# Side-chain variation in a minibinder against 7,8-dihydroneopterin aldolase

The target was 7,8-dihydroneopterin aldolase from Commensalibacter, an enzyme of folate biosynthesis. The site combined a short helix, neighbouring strands and loops, and presented both hydrophobic and charged side chains.

Target sequence: MNFSLVWSGHYDIPLRRIFIRDLILMARIGVYDFEQENTQRIQLNISIGIPEEKGVGPDILSRTVSYADIVDDVKDTVLQTHFHLVETLAETLADRILKDKRIQVVRVMIEKLDIIPETAGVGVEIERWNR

The binder was an 84-residue protein that faced this site mainly through its second and third helices.

Starting sequence: GLEIDASAYPNFTPEDQAVLDELNRALPLMSPEARERQLRKAERAQRQLDPEEFVEFARFQAANIRHDYREAVASGGGPPRLAR

All structures and binding outcomes described here were predicted computationally, and none was measured. Each candidate carried one mutation and was compared with its parent, the best design up to that point.

## 1. R59M

R59, on binder helix 3, rested against target N38 and was replaced by methionine. The predicted effect on binding was neutral. M59 only grazed N38, suggesting that neither the charge nor close packing mattered much here. The parent was retained.

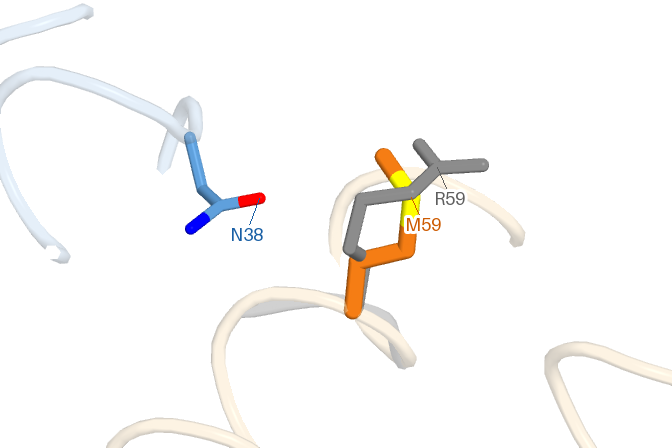
R59M beside target N38, with the old side chain in gray, the new one in orange and target residues in blue. Here and below, any dashes link polar atoms that lie close in one sampled model; the text goes by what most predictions agree on, which may be fewer bonds.

## 2. F60R

Binder F60, on helix 3, lay among target F34, E35, N38, T39, Q40, D114 and I115. Its mutation to arginine was predicted to bind far more loosely than the parent and was discarded. The complex could not be modelled with confidence. A flexible, charged chain was probably a poor substitute for a ring that packed so broadly.

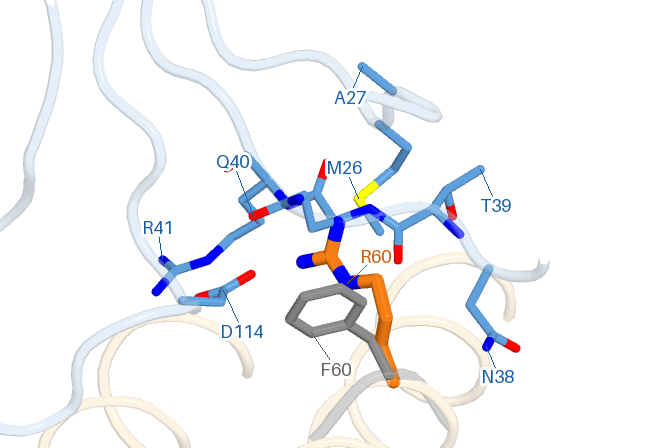
F60R superposed on the parent's pose, near target M26, N38, T39, Q40, R41 and D114.

## 3. R84M

The binder's terminal residue, R84, formed a salt bridge with target E87 and a backbone hydrogen bond to target K112. With methionine there, predicted affinity was similar to the parent's. M84 lost both interactions and only brushed target Y32, which implied that they had contributed little, perhaps because the tail was mobile. The mutation was not kept.

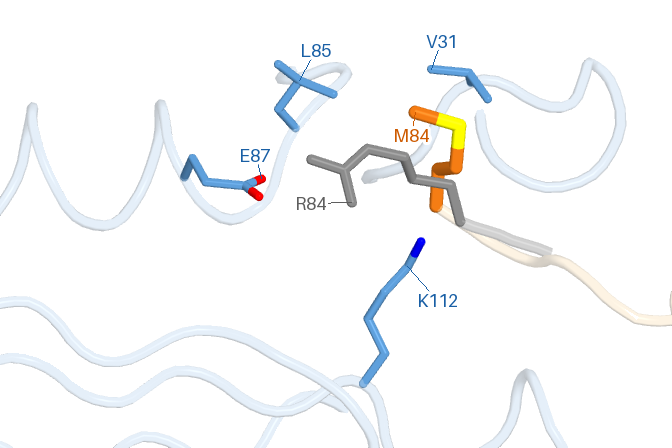
R84M with target V31, L85, E87 and K112.

## 4. R59S

Serine replaced binder R59, shortening the helix 3 side chain that lay against target N38. Modelled binding moved neither up nor down, and the parent stood. S59 formed a hydrogen bond to N38, which may merely have replaced bonds that both groups could make with water.

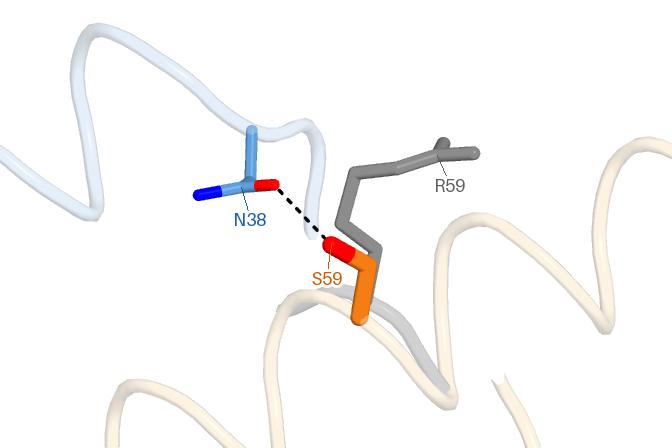
R59S next to target N38.

## 5. R84K

Lysine preserved the positive charge of binder R84, which had engaged target E87 and K112. The computed effect on binding was neutral, so arginine stayed. K84 instead made a backbone hydrogen bond to target Y32. As with methionine, the tail seemed able to change partners at little cost.

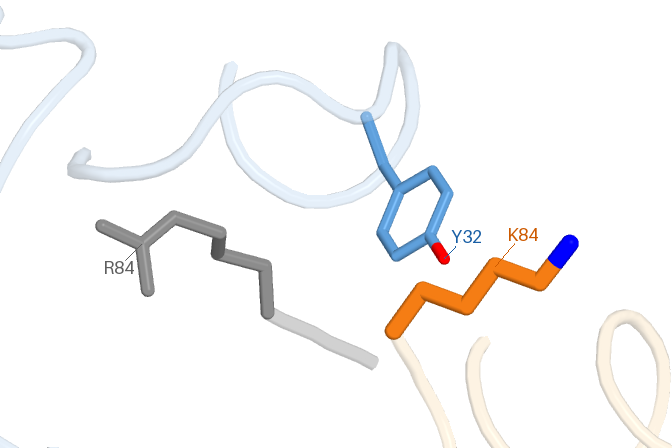
R84K near target Y32, with the parent superposed on the candidate's pose.

## 6. Q61N

Binder Q61, on helix 3, packed against target D114 and hydrogen-bonded to its backbone. Shortening it to asparagine gave a candidate predicted to bind more tightly, which became the parent. N61 still touched D114 without the hydrogen bond, and binder F60 lost contact with target T39. These losses did not explain the gain, although a shorter amide may have fitted with less strain.

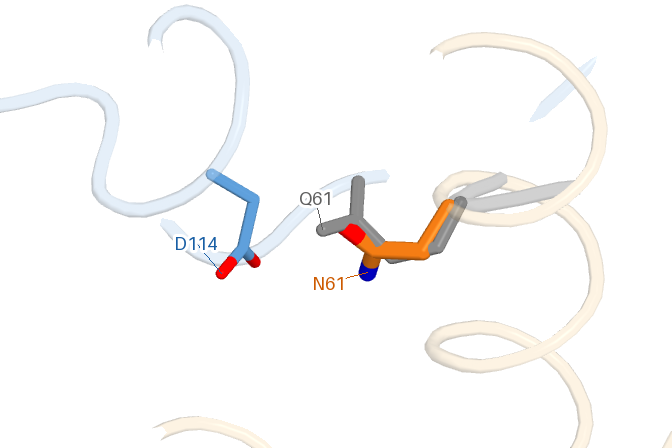
Q61N beside target D114.

## 7. E56G

Binder E56, on helix 3, had hydrogen-bonded to target T39 in the starting design but now only skimmed M26 and T39. With glycine in its place, predicted affinity was higher, and the mutation was carried forward alongside Q61N. G56 remained marginal to the interface, while binder F60 regained target T39 and binder N61 lost target D114. Removing the glutamate may have let the nearby ring settle, or spared the cost of partly burying a charge.

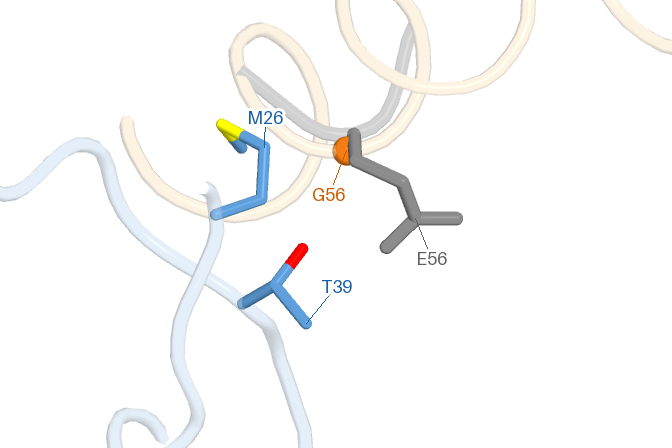
E56G with target M26 and T39.

## 8. R59Y

Tyrosine was placed at binder position 59, where arginine still leaned on target N38. Modelled binding fell sharply, no reliable pose emerged, and the candidate was dropped. Since methionine and serine had been tolerated, albeit in an earlier parent, the rigid, bulky ring was a likelier cause than the loss of charge.

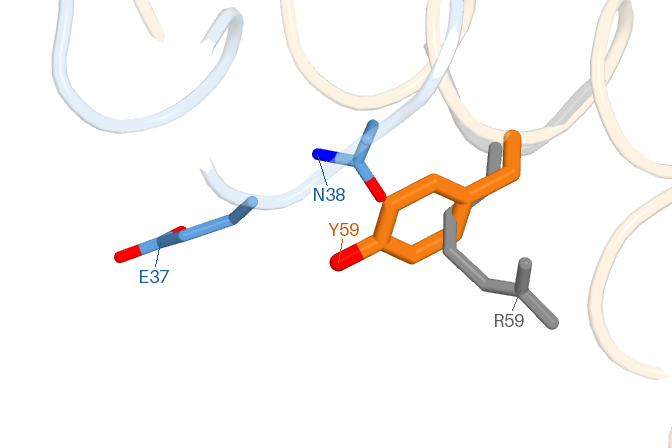
R59Y superposed on the parent's pose, near target E37 and N38.

## 9. E53L

Binder E53, early in helix 3, lay against target M26 and was changed to leucine. The predicted effect on binding was strongly detrimental, and glutamate was retained. L53 still met M26, but binder K41 lost a hydrogen bond to the backbone of target P117. Although leucine would ordinarily suit a methionine neighbour, that loss elsewhere suggested a shift in how the binder sat.

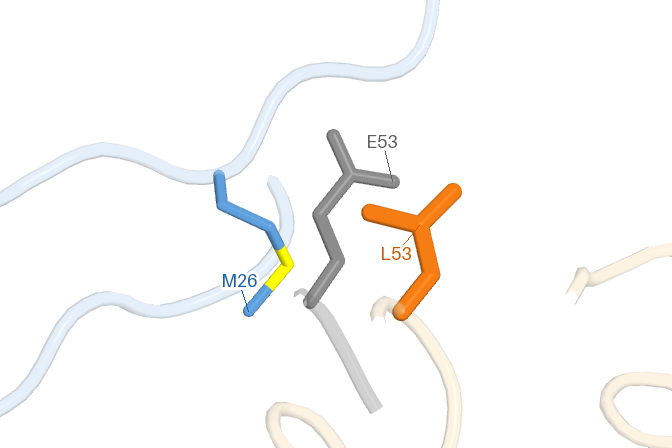
E53L beside target M26.

## 10. H67M

Methionine replaced binder H67, which contacted target Y32 and F34 from helix 3. This candidate was predicted to bind much more weakly than the parent and was set aside. M67 touched the same residues, so the contacts alone gave no explanation. The flat, polar imidazole may have complemented these aromatic rings better than a flexible chain.

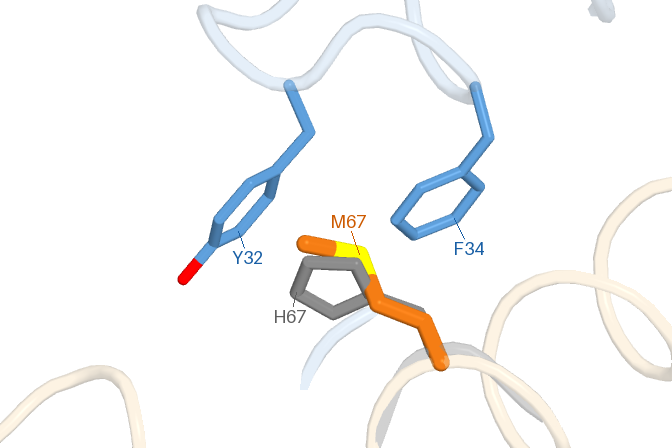
H67M with target Y32 and F34.

## 11. Q48V

On binder helix 2, Q48 packed against target I24 and hydrogen-bonded to target R41. The valine candidate had lower predicted affinity and was not adopted. V48 kept I24 but could not form the hydrogen bond, a plausible cause together with valine's weaker preference for helices. Binder N61 also regained target D114, while binder F60 lost target N38.

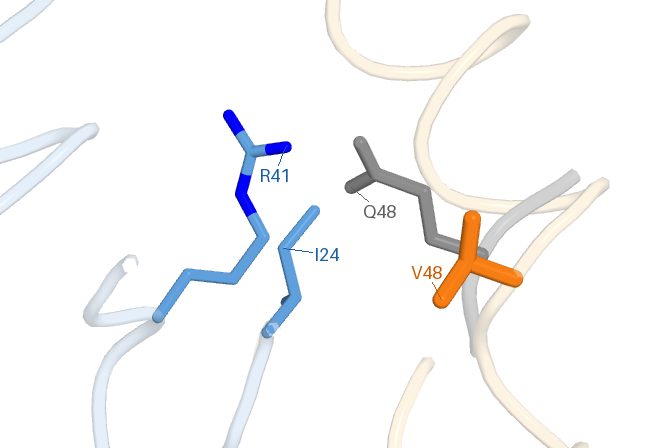
Q48V with target I24 and R41.

## 12. R37L

Binder R37, on helix 2, lay against target E118 and was mutated to leucine. Modelled binding stayed about level, leaving the parent in place. L37 maintained the contact, although binder L82 parted from target P117. Opposite charges at this pairing therefore appeared unnecessary.

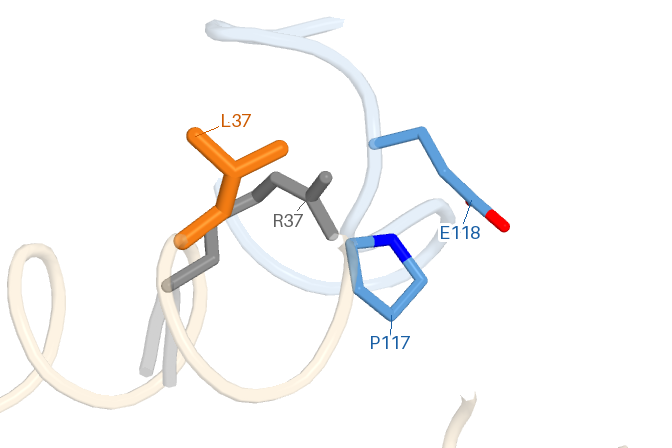
R37L near target P117 and E118.

## 13. R59K

Lysine was substituted for binder R59, conserving the charge beside target N38. The predicted effect on binding was neutral, and the mutation was not retained. K59 made only slight contact with N38, consistent with a peripheral position that accepted small or flexible side chains.

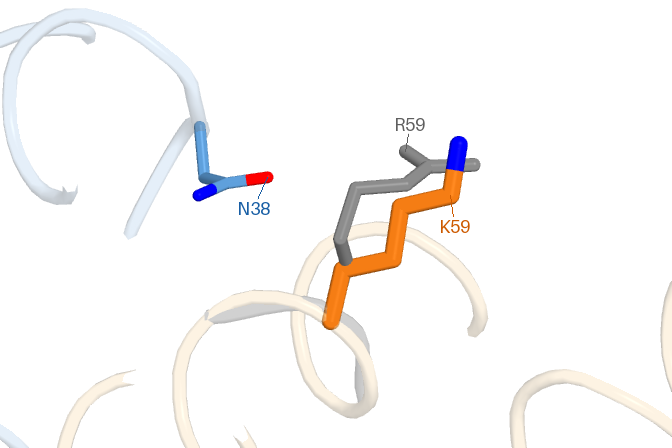
R59K beside target N38.

## 14. F60I

Isoleucine replaced binder F60, whose ring spanned the target surface from F34 and Q40 to D114 and I115. Binding was predicted to be far looser, and the candidate was rejected. No dependable bound arrangement was obtained. Hydrophobicity alone seemed insufficient, probably because a short, branched side chain lacked the ring's reach and flat face.

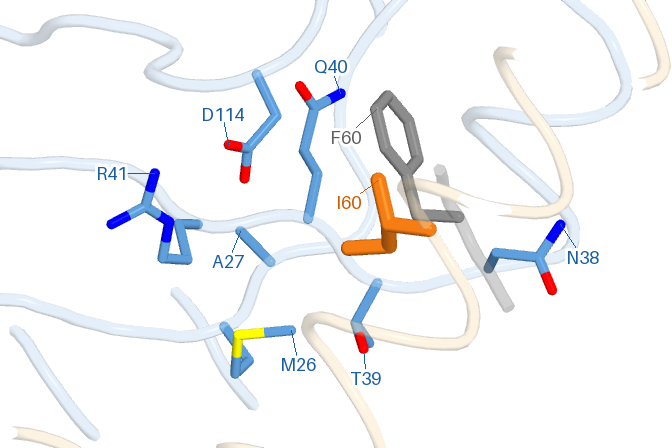
F60I superposed on the parent's pose, near target M26, N38, T39, Q40, R41 and D114.

## 15. A63H

Binder A63, on helix 3, presented its methyl group to target F34. With histidine there, predicted affinity was much lower, so alanine stayed. H63 still touched F34 and binder N61 regained target D114, but binder F60 lost target N38 and T39. The larger residue, one helical turn from F60, may have crowded the interface and disturbed that ring's seating.

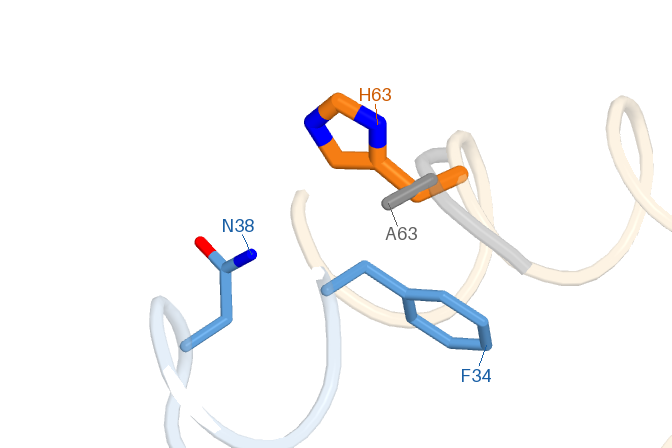
A63H with target F34 and N38.

## 16. F60Y

Tyrosine added a hydroxyl to the broadly packed ring of binder F60, whose neighbours included target Q40 and I115. Modelled binding moved downward, though less than with arginine or isoleucine, and phenylalanine was kept. Y60 preserved most contacts and hydrogen-bonded to Q40 but lost I115, while binder L82 lost target P117. The ring probably preserved much of the fit, with the new bond failing to repay the cost of accommodating the hydroxyl.

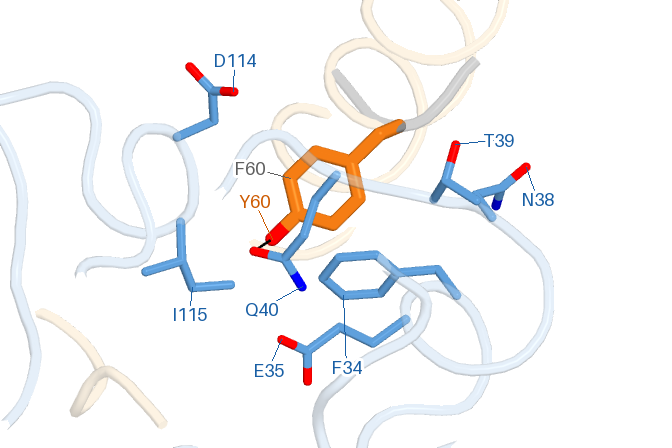
F60Y among target F34, E35, N38, T39, Q40, D114 and I115.

## 17. N64R

Binder N64, on helix 3, packed against target F34 and I115 and hydrogen-bonded to the backbones of D114 and I115. The predicted effect of replacing it with arginine was favorable, and the mutation was adopted. R64 kept all of these interactions except the hydrogen bond to I115 and extended to target P117. Binder L82 left P117, and binder N61 regained D114. The longer chain probably covered more of the target loop, whose acidic residues may also have favored a positive charge.

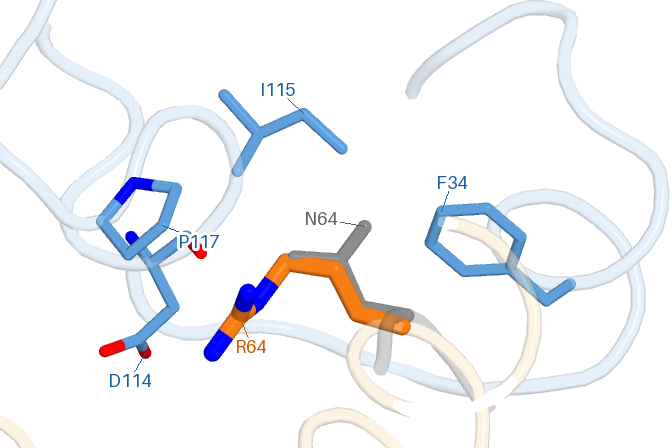
N64R with target F34, D114, I115 and P117.

## The resulting design and the preferences of the site

The best design was E56G+Q61N+N64R. It was predicted to bind far better than the starting design, and its interface was modelled with confidence.

Final sequence: GLEIDASAYPNFTPEDQAVLDELNRALPLMSPEARERQLRKAERAQRQLDPEEFVGFARFNAARIRHDYREAVASGGGPPRLAR

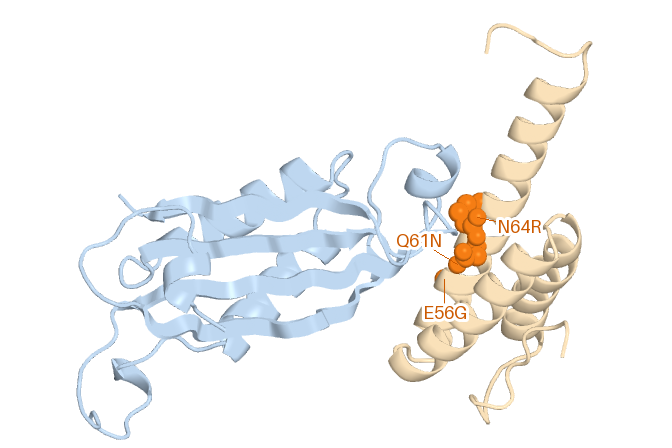
The final complex, with the target in pale blue, the binder in pale orange and the positions of E56G+Q61N+N64R as orange spheres.

The predictions favored an interface centred on binder helix 3, with phenylalanine at position 60 bridging the target's F34 to Q40 segment and its D114 and I115 loop. Around target F34, they preferred a small alanine at binder position 63, histidine at 67, where it also met target Y32, and a long arginine at 64 that reached target P117. Smaller residues did better at binder positions 56 and 61, namely glycine and asparagine, while glutamate was preferred to leucine at 53.

On binder helix 2, the predictions favored a glutamine at 48 able to hydrogen-bond to target R41. Binder K41 bonded to the backbones of target L113, P117 and T119, and binder A45, L49 and F57 packed around target R41, but these positions were not varied. Binder positions 37, 59 and 84 tolerated change without gain, apart from the large loss with tyrosine at 59. The other substitutions to avoid, by prediction, were those that removed or hydroxylated the ring at 60, added bulk at 63, or exchanged the polar residues at 48, 53 and 67 for the hydrophobic ones tried.